# Mutations of a nanobody against a Suillus ricin B lectin domain

The nanobody covers a surface of strands and loops on a ricin B lectin domain-containing protein from Suillus. Acidic side chains lie there beside methionines, leucines and isoleucines. Every structure is a prediction, and each statement about binding rests on a computed assessment of the interface rather than a measurement.

The target sequence, possibly one domain of the protein: MSGFCGRVTNVKYYDVPLTVDDGGDEWTGIYRWDEPTQTHLMAVKNNAAADTYLAWDDDMMAGTSDREYWWNLFTTQGKMAFRVPNKPGSTEGFYTLHMEADLSIILKYQVGDPTDAQLWTVLDE

The starting nanobody: QVQLQESGGGLVQAGGSLRLSCAVSGSYSNPVYMGWYRQAPGKQREFVASITLTGLIYYRDSVKGRFTISRDNAKNTVYLQMNSLKPEDTAVYYCNARVRYSSNSTVVKRYWGQGTQVTVSS

Computed backbone of the complex, before any changes:
């Protein structure tokens, strides 16, 4: 997997892309292989807002950070999931970026493969 | 403008009860998330309880079974019923909500109340 640049949409709820109030809907994915943990990582930067990275808050909802935040990256068939392992190096359960029907985005605990509400794709430019 | 107004704090004896309320005004729609945090002097702010618009409820382990969170969507108000209060529950309690001020955002902005003091005497 390499990086990306574009709008990011949820596979299940695709009408409204990933969007920050006052920022925008254009993002850059920065891919990284992490040798110590043998994992694929991605930082997701908002292209319009300075120093704004997709992250999560202690209320278990999507938020932003003013520093790079490295998601555990899962990929399948050109789709992505952005995950936080429940323990360092875990391959079992992950808190996974999940979109609800009301368009809110949360971290939801997931065992096994991500659901369609937890998969994201880049709209071509 | 989005505003959060807390009420219901005070001084109570150990074993007693309080009910906190937080009303959200100025929002485009019902808050997608409402919750309570607390901060004791010299400590980091900590999560207490939350409730989402879809009905998911979470509690900090130390309050589970003693505290109950609920929301009234007609009033955009969240409640925290605190029973069997202990001196270690003493803190400033902050209301928190995630509220869209437009229909376009999917990473929803987080708003905080001013806090309400809860003091539990032994």
């Amino acid at each position: 997997m390499s990086g990306f640049c574009g709008r990011v949409t949820n596979v299940k709820y695709y009408d409204v892309p990933l969007t920050v109030d006052d920022g925008g809907d254009e993002w850059t994915g920065i891919y990284r292989w992490d040798e110590p943990t043998q994992t694929h990582l991605m930082a997701v930067k908002n292209n319009a807002a300075a120093d704004t990275y997709l992250a999560w808050d202690d209320d278990m909802m999507a938020g932003t950070s003013d520093r790079e935040y490295w998601w555990n990256l899962f990929t399948t068939q050109g789709k992505m999931a952005f995950r936080v392992p429940n323990k360092p190096g875990s391959t079992e359960g992950f808190y996974t970026l999940h979109m609800e029907a009301d368009l809110s985005i949360i971290l939801k605990y997931q065992v096994g493969d991500p659901t369609d509400a937890q998969l994201w794709t880049v709209l071509d430019e | 403008q989005v505003q959060l107004q807390e009420s219901g704090g005070g001084l109570v004896q150990a074993g007693g009860s309080l009910r906190l309320s937080c009303a959200v005004s100025g929002s485009y729609s019902n808050p997608v998330y409402m919750g309570w945090y607390r901060q004791a002097p010299g400590k980091q702010r900590e999560f207490v309880a939350s409730i989402t618009l879809t009905g998911l409820i979470y509690y900090r382990d130390s309050v589970k079974g003693r505290f109950t969170i609920s929301r009234d969507n007609a009033k955009n108000t969240v409640y925290l019923q605190m029973n069997s209060l202990k001196p270690e529950d003493t803190a400033v309690y902050y209301c928190n909500a995630r509220v869209r001020y437009s229909s376009n955002s999917t990473v929803v902005k987080r708003y905080w109340g001013q806090g309400t003091q809860v003091t539990v005497s032994s």

Numbering runs sequentially along each chain, without an antibody scheme. All mutations are in the nanobody, and target residues are identified as such. Each trial is made from, and compared with, the parent sequence, meaning the best design so far.

## Trial 1: serine in place of Leu53, leucine in place of Thr106

Predicted affinity is much lower, and no reliable complex emerges. In the parent sequence, Leu53 of CDR2 rests against target Asp102, while Thr106 of CDR3 hydrogen-bonds to the backbone of target Pro17 and Thr19. Leucine at 106 adds bulk and lacks a hydroxyl, which may disturb this close fit, although either mutation could be responsible.

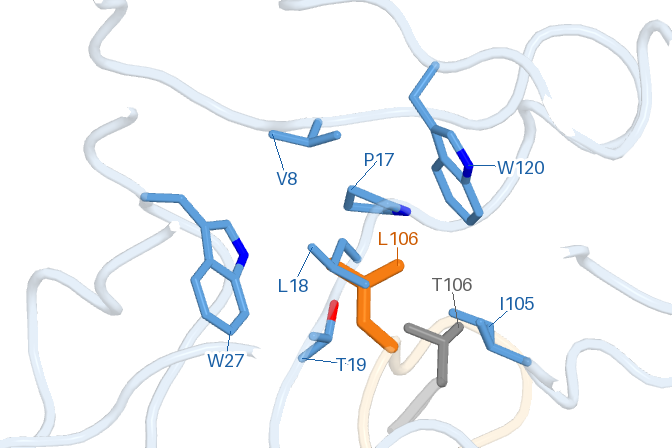
Leucine in place of Thr106, laid onto the parent pose near target Pro17, Thr19 and Ile105, with the old side chain gray, the new one orange and target residues blue. Only one of the repeated predictions is pictured each time, with dashes for its possible hydrogen bonds; the description keeps to bonds found in a majority of the models.

## Trial 2: lysine in place of Arg98, phenylalanine in place of Tyr101

These CDR3 mutations are predicted to diminish binding sharply, leaving the pose uncertain. Arg98 forms salt bridges with target Asp57 and Asp59, whereas Tyr101 only grazes target Asp21. Lysine keeps the charge and phenylalanine keeps the ring, so the contacts offer no clear explanation.

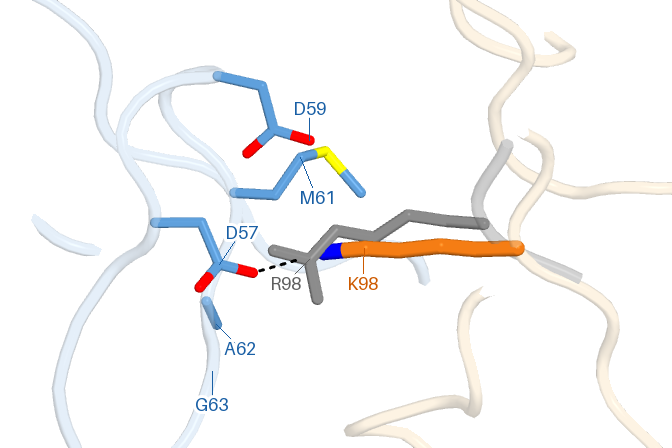
Lysine in place of Arg98, with target Asp57, Asp59 and Met61.

## Trial 3: leucine in place of Tyr101, serine in place of Val107

The pair is predicted to boost binding and becomes the parent sequence. Leu101 remains marginal to the interface. Val107 meets target Thr19 through packing and a backbone hydrogen bond; Ser107 bonds to the Thr19 side chain and to the target backbone from Thr19 to Asp21. A small hydroxyl-bearing residue plausibly suits this loop's exposed polar groups, though its effect is not isolated. Elsewhere, Tyr33 gains a hydrogen bond to target Asp59, while Arg98 loses its bond to the backbone of target Ala62.

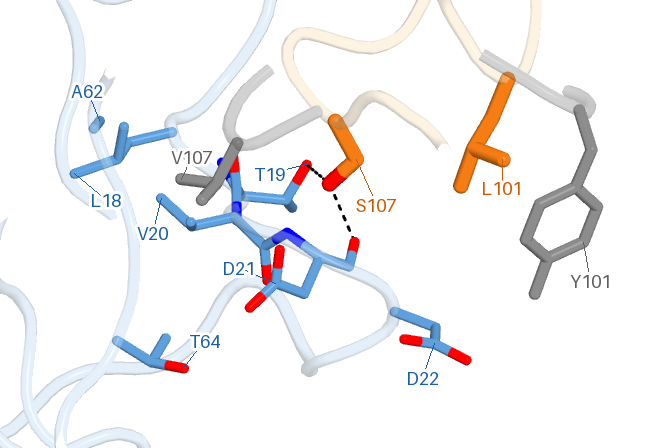
Serine in place of Val107 and leucine in place of Tyr101, with target Thr19, Val20 and Asp21.

## Trial 4: arginine in place of Tyr33, threonine in place of Arg98

Predicted affinity falls steeply, with no dependable pose. Tyr33 of CDR1 and Arg98 both contact target Asp59 and Met61. Threonine is short and neutral and cannot maintain the salt bridges, and a positive charge at 33 apparently does not compensate.

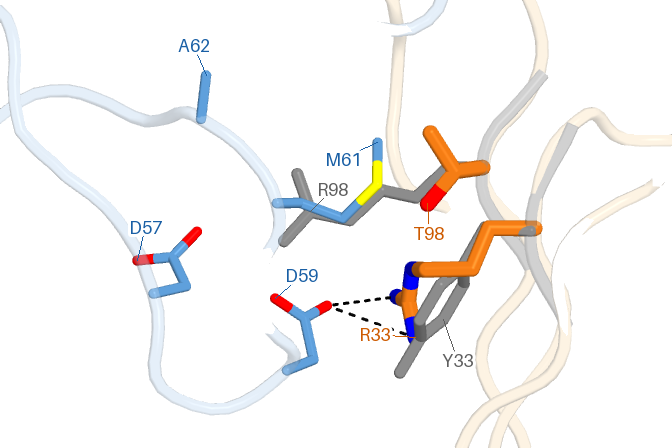
Arginine in place of Tyr33 and threonine in place of Arg98, with target Asp57, Asp59 and Met61.

## Trial 5: threonine in place of Val32, phenylalanine in place of Ser105

This variant has far lower predicted affinity and cannot be placed with confidence. Val32 of CDR1 lies against target Asp102 and Ser104, and Ser105 of CDR3 hydrogen-bonds to target Thr19. Phenylalanine replaces a small polar group with a large ring that may crowd the loop; threonine's share is unknown.

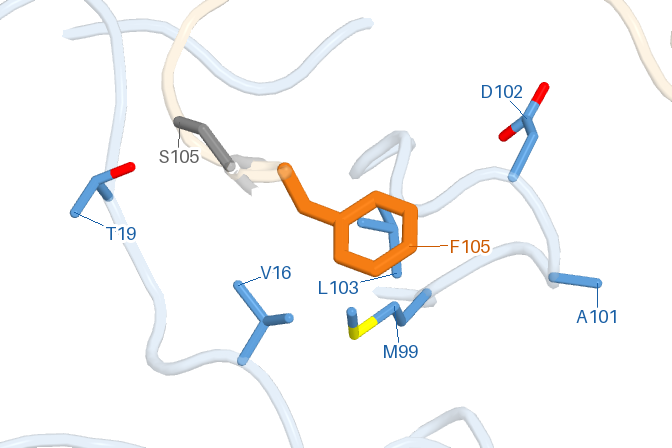
Phenylalanine in place of Ser105, laid onto the parent pose near target Thr19, Met99 and Leu103.

## Trial 6: isoleucine in place of Leu53, isoleucine in place of Thr106

Together the isoleucines are predicted to diminish binding greatly, and the pose is unresolved. Leu53 now scarcely reaches target Asp102, but Thr106 hydrogen-bonds to target Thr19 and packs against target Leu103 and Ile105. Isoleucine retains threonine's branching without its hydroxyl, suggesting that shape alone is insufficient at 106.

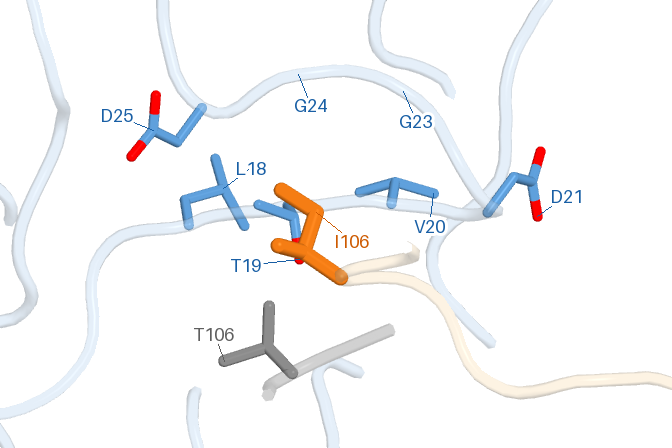
Isoleucine in place of Thr106, laid onto the parent pose near target Thr19, Val20 and Asp21.

## Trial 7: tyrosine in place of Thr106, glutamate in place of Arg110

Predicted affinity is again much lower, without a credible complex. Tyrosine has a hydroxyl, but on a ring probably too large for threonine's site. In CDR3, glutamate turns the salt bridges between Arg110 and target Asp57 and Asp59 into likely repulsion. Either change could suffice.

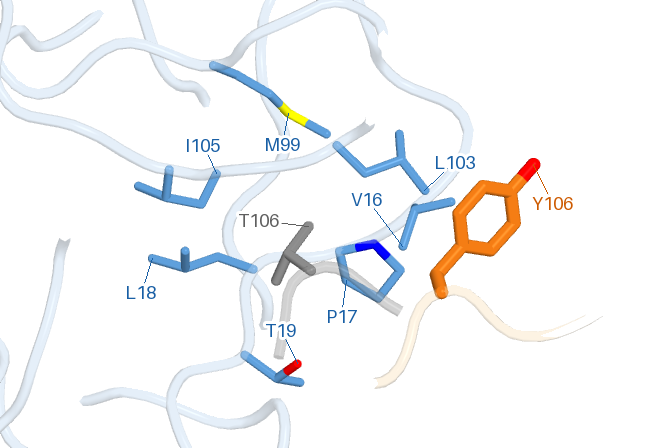
Tyrosine in place of Thr106, laid onto the parent pose near target Thr19, Leu103 and Ile105.

## Trial 8: serine in place of Thr54, leucine in place of Thr106

A large fall in affinity is predicted, and no pose is convincing. Thr54 of CDR2 hydrogen-bonds to target Glu100, as serine could in principle. Leucine at 106 cannot offer a side-chain bond to target Thr19, and its recurrence from trial 1 makes it the likelier cause.

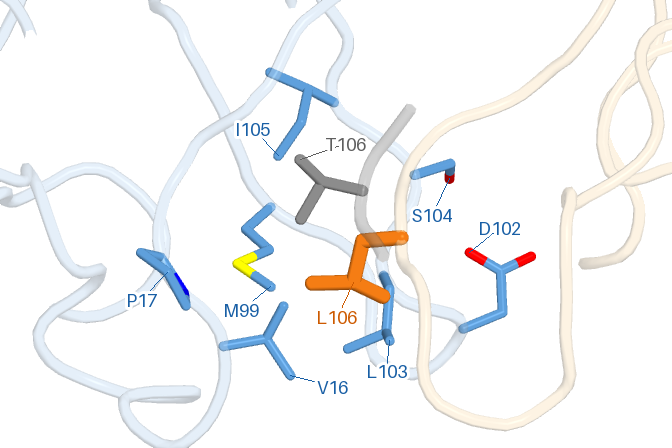
Leucine in place of Thr106, laid onto the parent pose near target Met99, Leu103 and Ile105.

## Trial 9: isoleucine in place of Leu56, isoleucine in place of Tyr58

These CDR2 mutations are predicted to diminish binding. Leu56 packs against target Ile106, which Ile56 only brushes. Ile58 preserves tyrosine's contact with target Met60 but loses the hydrogen bond to the backbone of target Leu107. Val32 and Thr54 also lose packing, suggesting that this side of the interface loosens.

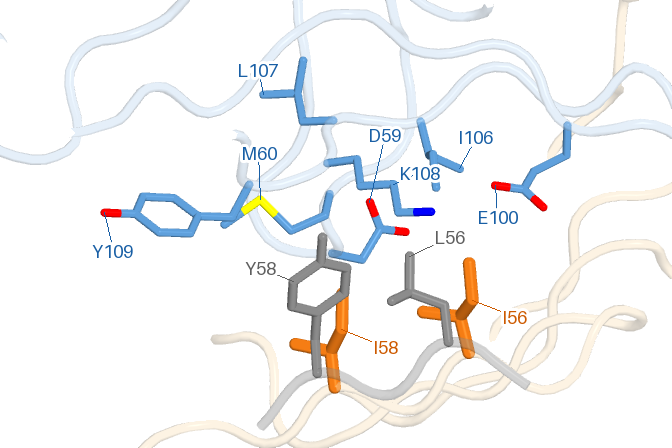
Isoleucine in place of both Tyr58 and Leu56, with target Met60, Ile106 and Leu107.

## Trial 10: arginine in place of Tyr33, methionine in place of Ser105

Predicted affinity drops markedly, and the binding mode is uncertain. Arginine might seem suited to target Asp59, but it could crowd the charged Arg98 and pack poorly against target Met61. Methionine also removes the hydroxyl with which Ser105 can bond to target Thr19, so the cause remains ambiguous.

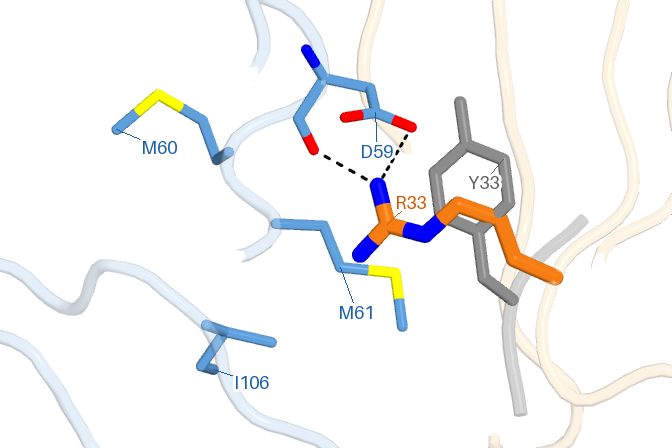
Arginine in place of Tyr33, with target Asp59, Met60 and Met61.

## Trial 11: isoleucine in place of Leu56, glutamate in place of Tyr58

This combination is predicted to diminish binding severely and yields no trustworthy pose. It differs from the trial 9 variant only at 58, which implicates glutamate in the larger loss. A negative charge is presumably a poor substitute for a ring lying against target Met60, near the target's aspartates.

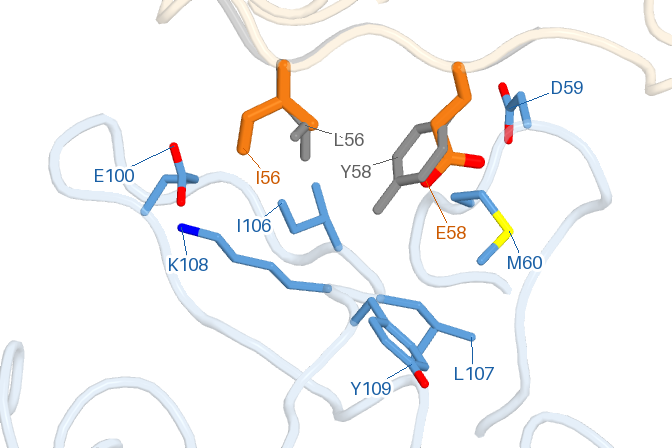
Glutamate in place of Tyr58 and isoleucine in place of Leu56, laid onto the parent pose near target Asp59, Met60 and Ile106.

## Trial 12: serine in place of Tyr33, threonine in place of Leu56

Predicted affinity is much higher, and both mutations enter the parent sequence. Ser33 gives up tyrosine's contacts with target Asp59 but still touches target Met61, and Thr56 maintains the packing against target Ile106. Arg100 gains packing against target Asp102, as does Ser107 against target Val20. Smaller side chains may let the loops settle better, but the contacts do not fully explain so large a gain.

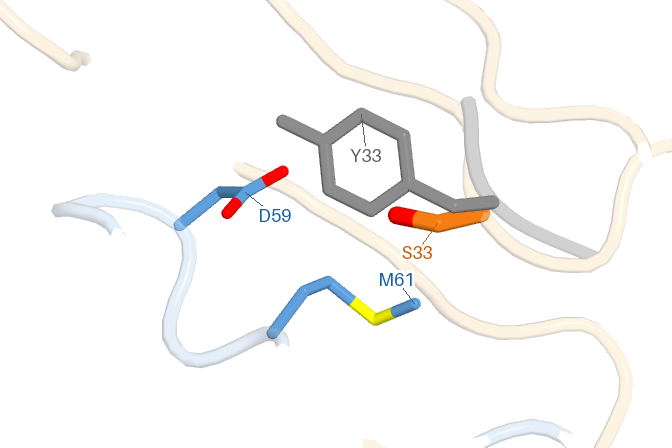
Serine in place of Tyr33, with target Asp59 and Met61.

## Trial 13: asparagine in place of Leu101, asparagine in place of Thr106

The asparagines give much lower predicted affinity. Asn101 gains a hydrogen bond to target Asp22, and Asn106 still bonds to the side chain of target Thr19. However, position 106 loses its bond to that residue's backbone, and Ser107 loses its hydrogen bonds to Thr19 altogether. The new peripheral bond seems a poor exchange.

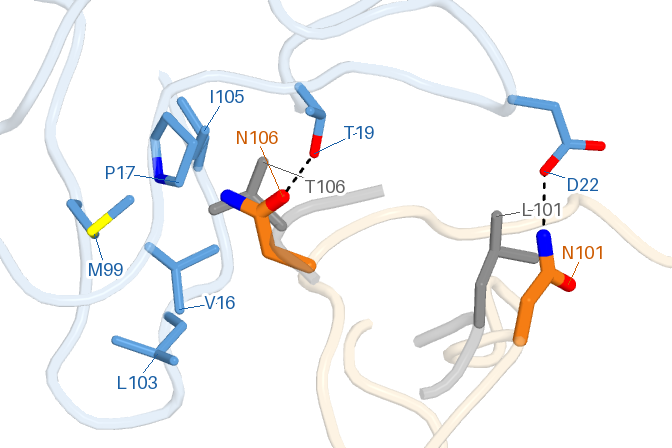
Asparagine in place of both Thr106 and Leu101, with target Thr19, Asp22 and Ile105.

## Trial 14: proline in place of Thr106, arginine in place of Ser107

The two mutations are predicted to diminish binding substantially. Pro106 packs against target Val16, Leu103 and Ile105 but, lacking both a hydroxyl and a backbone NH, makes no hydrogen bond to target Thr19. Arg107 keeps the bond to the backbone of target Asp21 while losing those to target Thr19 and Val20. Packing apparently cannot replace this polar network.

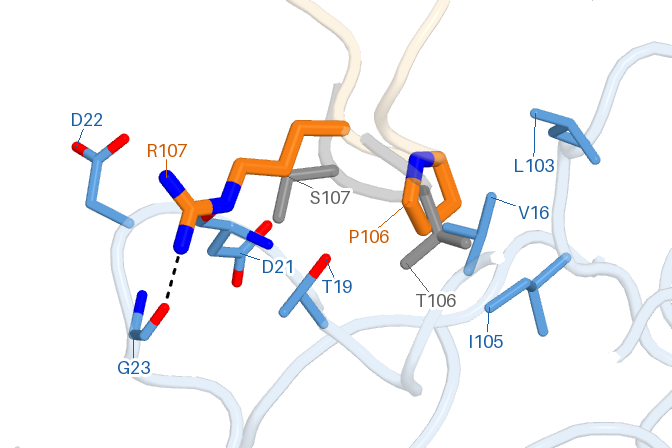
Proline in place of Thr106 and arginine in place of Ser107, with target Thr19, Asp21 and Ile105.

## Trial 15: phenylalanine in place of Tyr58, alanine in place of Ser107

Predicted affinity is lower. Each mutation removes just a hydroxyl. Phe58 still lies against target Met60 but no longer bonds to the backbone of target Leu107, and Ala107 touches the target loop at Thr19 and Asp21 without hydrogen bonding. Arg110 also loses its salt bridge to target Asp59. At least one hydroxyl probably matters.

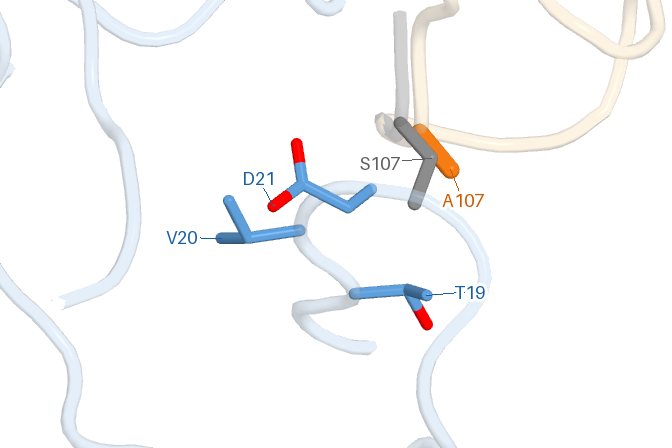
Alanine in place of Ser107, with target Thr19, Val20 and Asp21.

## Trial 16: histidine in place of Thr56, asparagine in place of Arg98

Here predicted affinity is far lower, and the complex is poorly defined. Histidine introduces a ring where threonine meets target Ile106. Asparagine, like threonine in trial 4, removes the charge facing target Asp57 and Asp59, making position 98 the stronger suspect.

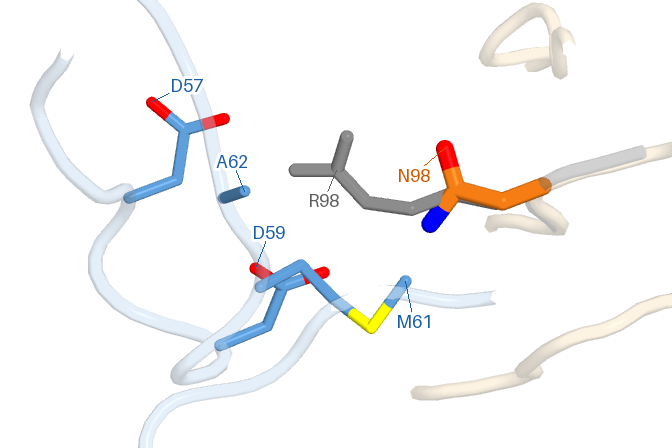
Asparagine in place of Arg98, laid onto the parent pose near target Asp57, Asp59 and Met61.

## Trial 17: serine in place of Thr54, asparagine in place of Thr106

This pairing is predicted to diminish binding. Ser54 retains the hydrogen bond to target Glu100 but not the packing. Asn106 keeps threonine's bonds to target Thr19 and also touches target Met99, yet Ser107 loses its bonds to the backbone of target Thr19 and Val20. As in trial 13, asparagine may be unsettling its neighbour.

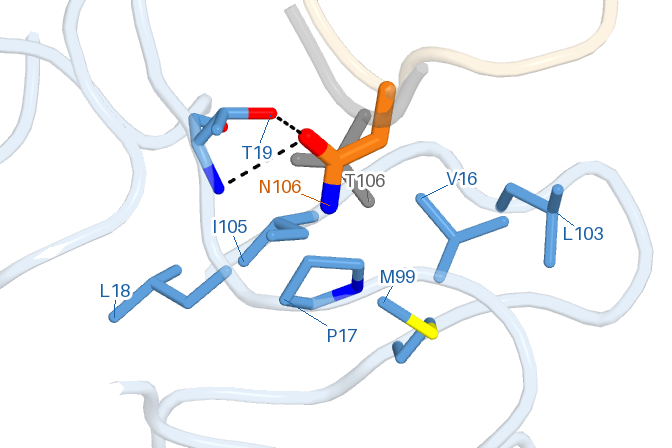
Asparagine in place of Thr106, with target Thr19, Met99, Leu103 and Ile105.

## Trial 18: leucine in place of Ser33, lysine in place of Arg98

Predicted affinity is higher, and both mutations are kept. Leu33 extends serine's packing against target Met61 to include target Asp59, and Val108 gains contact with the same methionine. Lys98 preserves the salt bridges to target Asp57 and Asp59. Better packing may account for the gain, though neither mutation is isolated. The loss in trial 2 therefore probably reflects Phe101 or the different surrounding sequence, rather than a general intolerance of lysine.

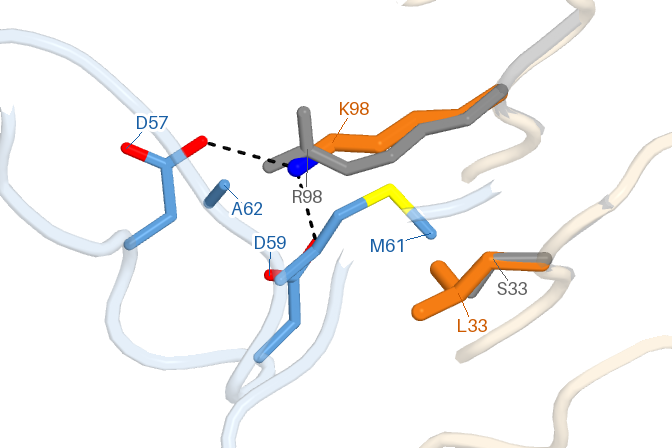
Lysine in place of Arg98 and leucine in place of Ser33, with target Asp57, Asp59 and Met61.

## The resulting design and what the target favors

The best design comes from trial 18 and differs from the start by Leu33, Thr56, Lys98, Leu101 and Ser107. Its interface is modelled with confidence, and its predicted affinity is far higher than that of the starting nanobody.

The final sequence: QVQLQESGGGLVQAGGSLRLSCAVSGSYSNPVLMGWYRQAPGKQREFVASITLTGTIYYRDSVKGRFTISRDNAKNTVYLQMNSLKPEDTAVYYCNAKVRLSSNSTSVKRYWGQGTQVTVSS

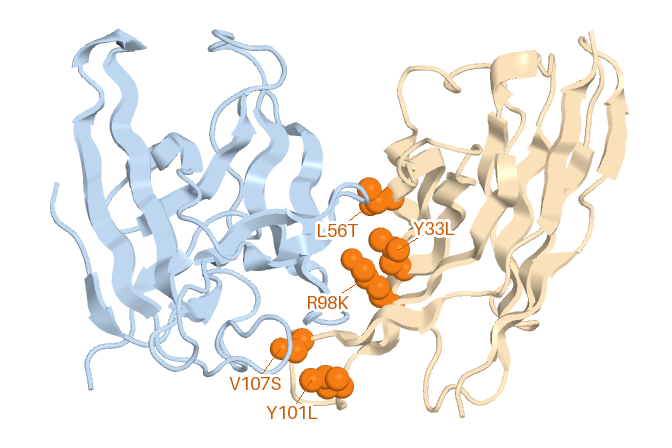
The final complex, with the target pale blue, the nanobody pale orange and side chains that differ from the start as orange spheres.

Because mutations come in pairs, preferences at single positions remain inferences. The predictions favor small hydroxyl-bearing residues against the target loop from Thr19 to Asp21: Thr106, which also packs against target Leu103 and Ile105, and Ser107. Every variant replacing Thr106 has lower predicted affinity. Facing the target's Asp57 and Asp59, they favor a long positive side chain at 98, either lysine or arginine, supported by Arg110.

Around these anchors, the favored design has leucine at 33 against target Met61, threonine at 54 bonding to target Glu100, and threonine at 56 against target Ile106. Tyrosine at 58 both covers target Met60 and reaches the backbone of target Leu107. The predictions argue against bulky nonpolar residues at 105 and 106, short neutral residues at 98, arginine at 33, negative charge at 58 or 110, and giving up the hydroxyls at 58 and 107.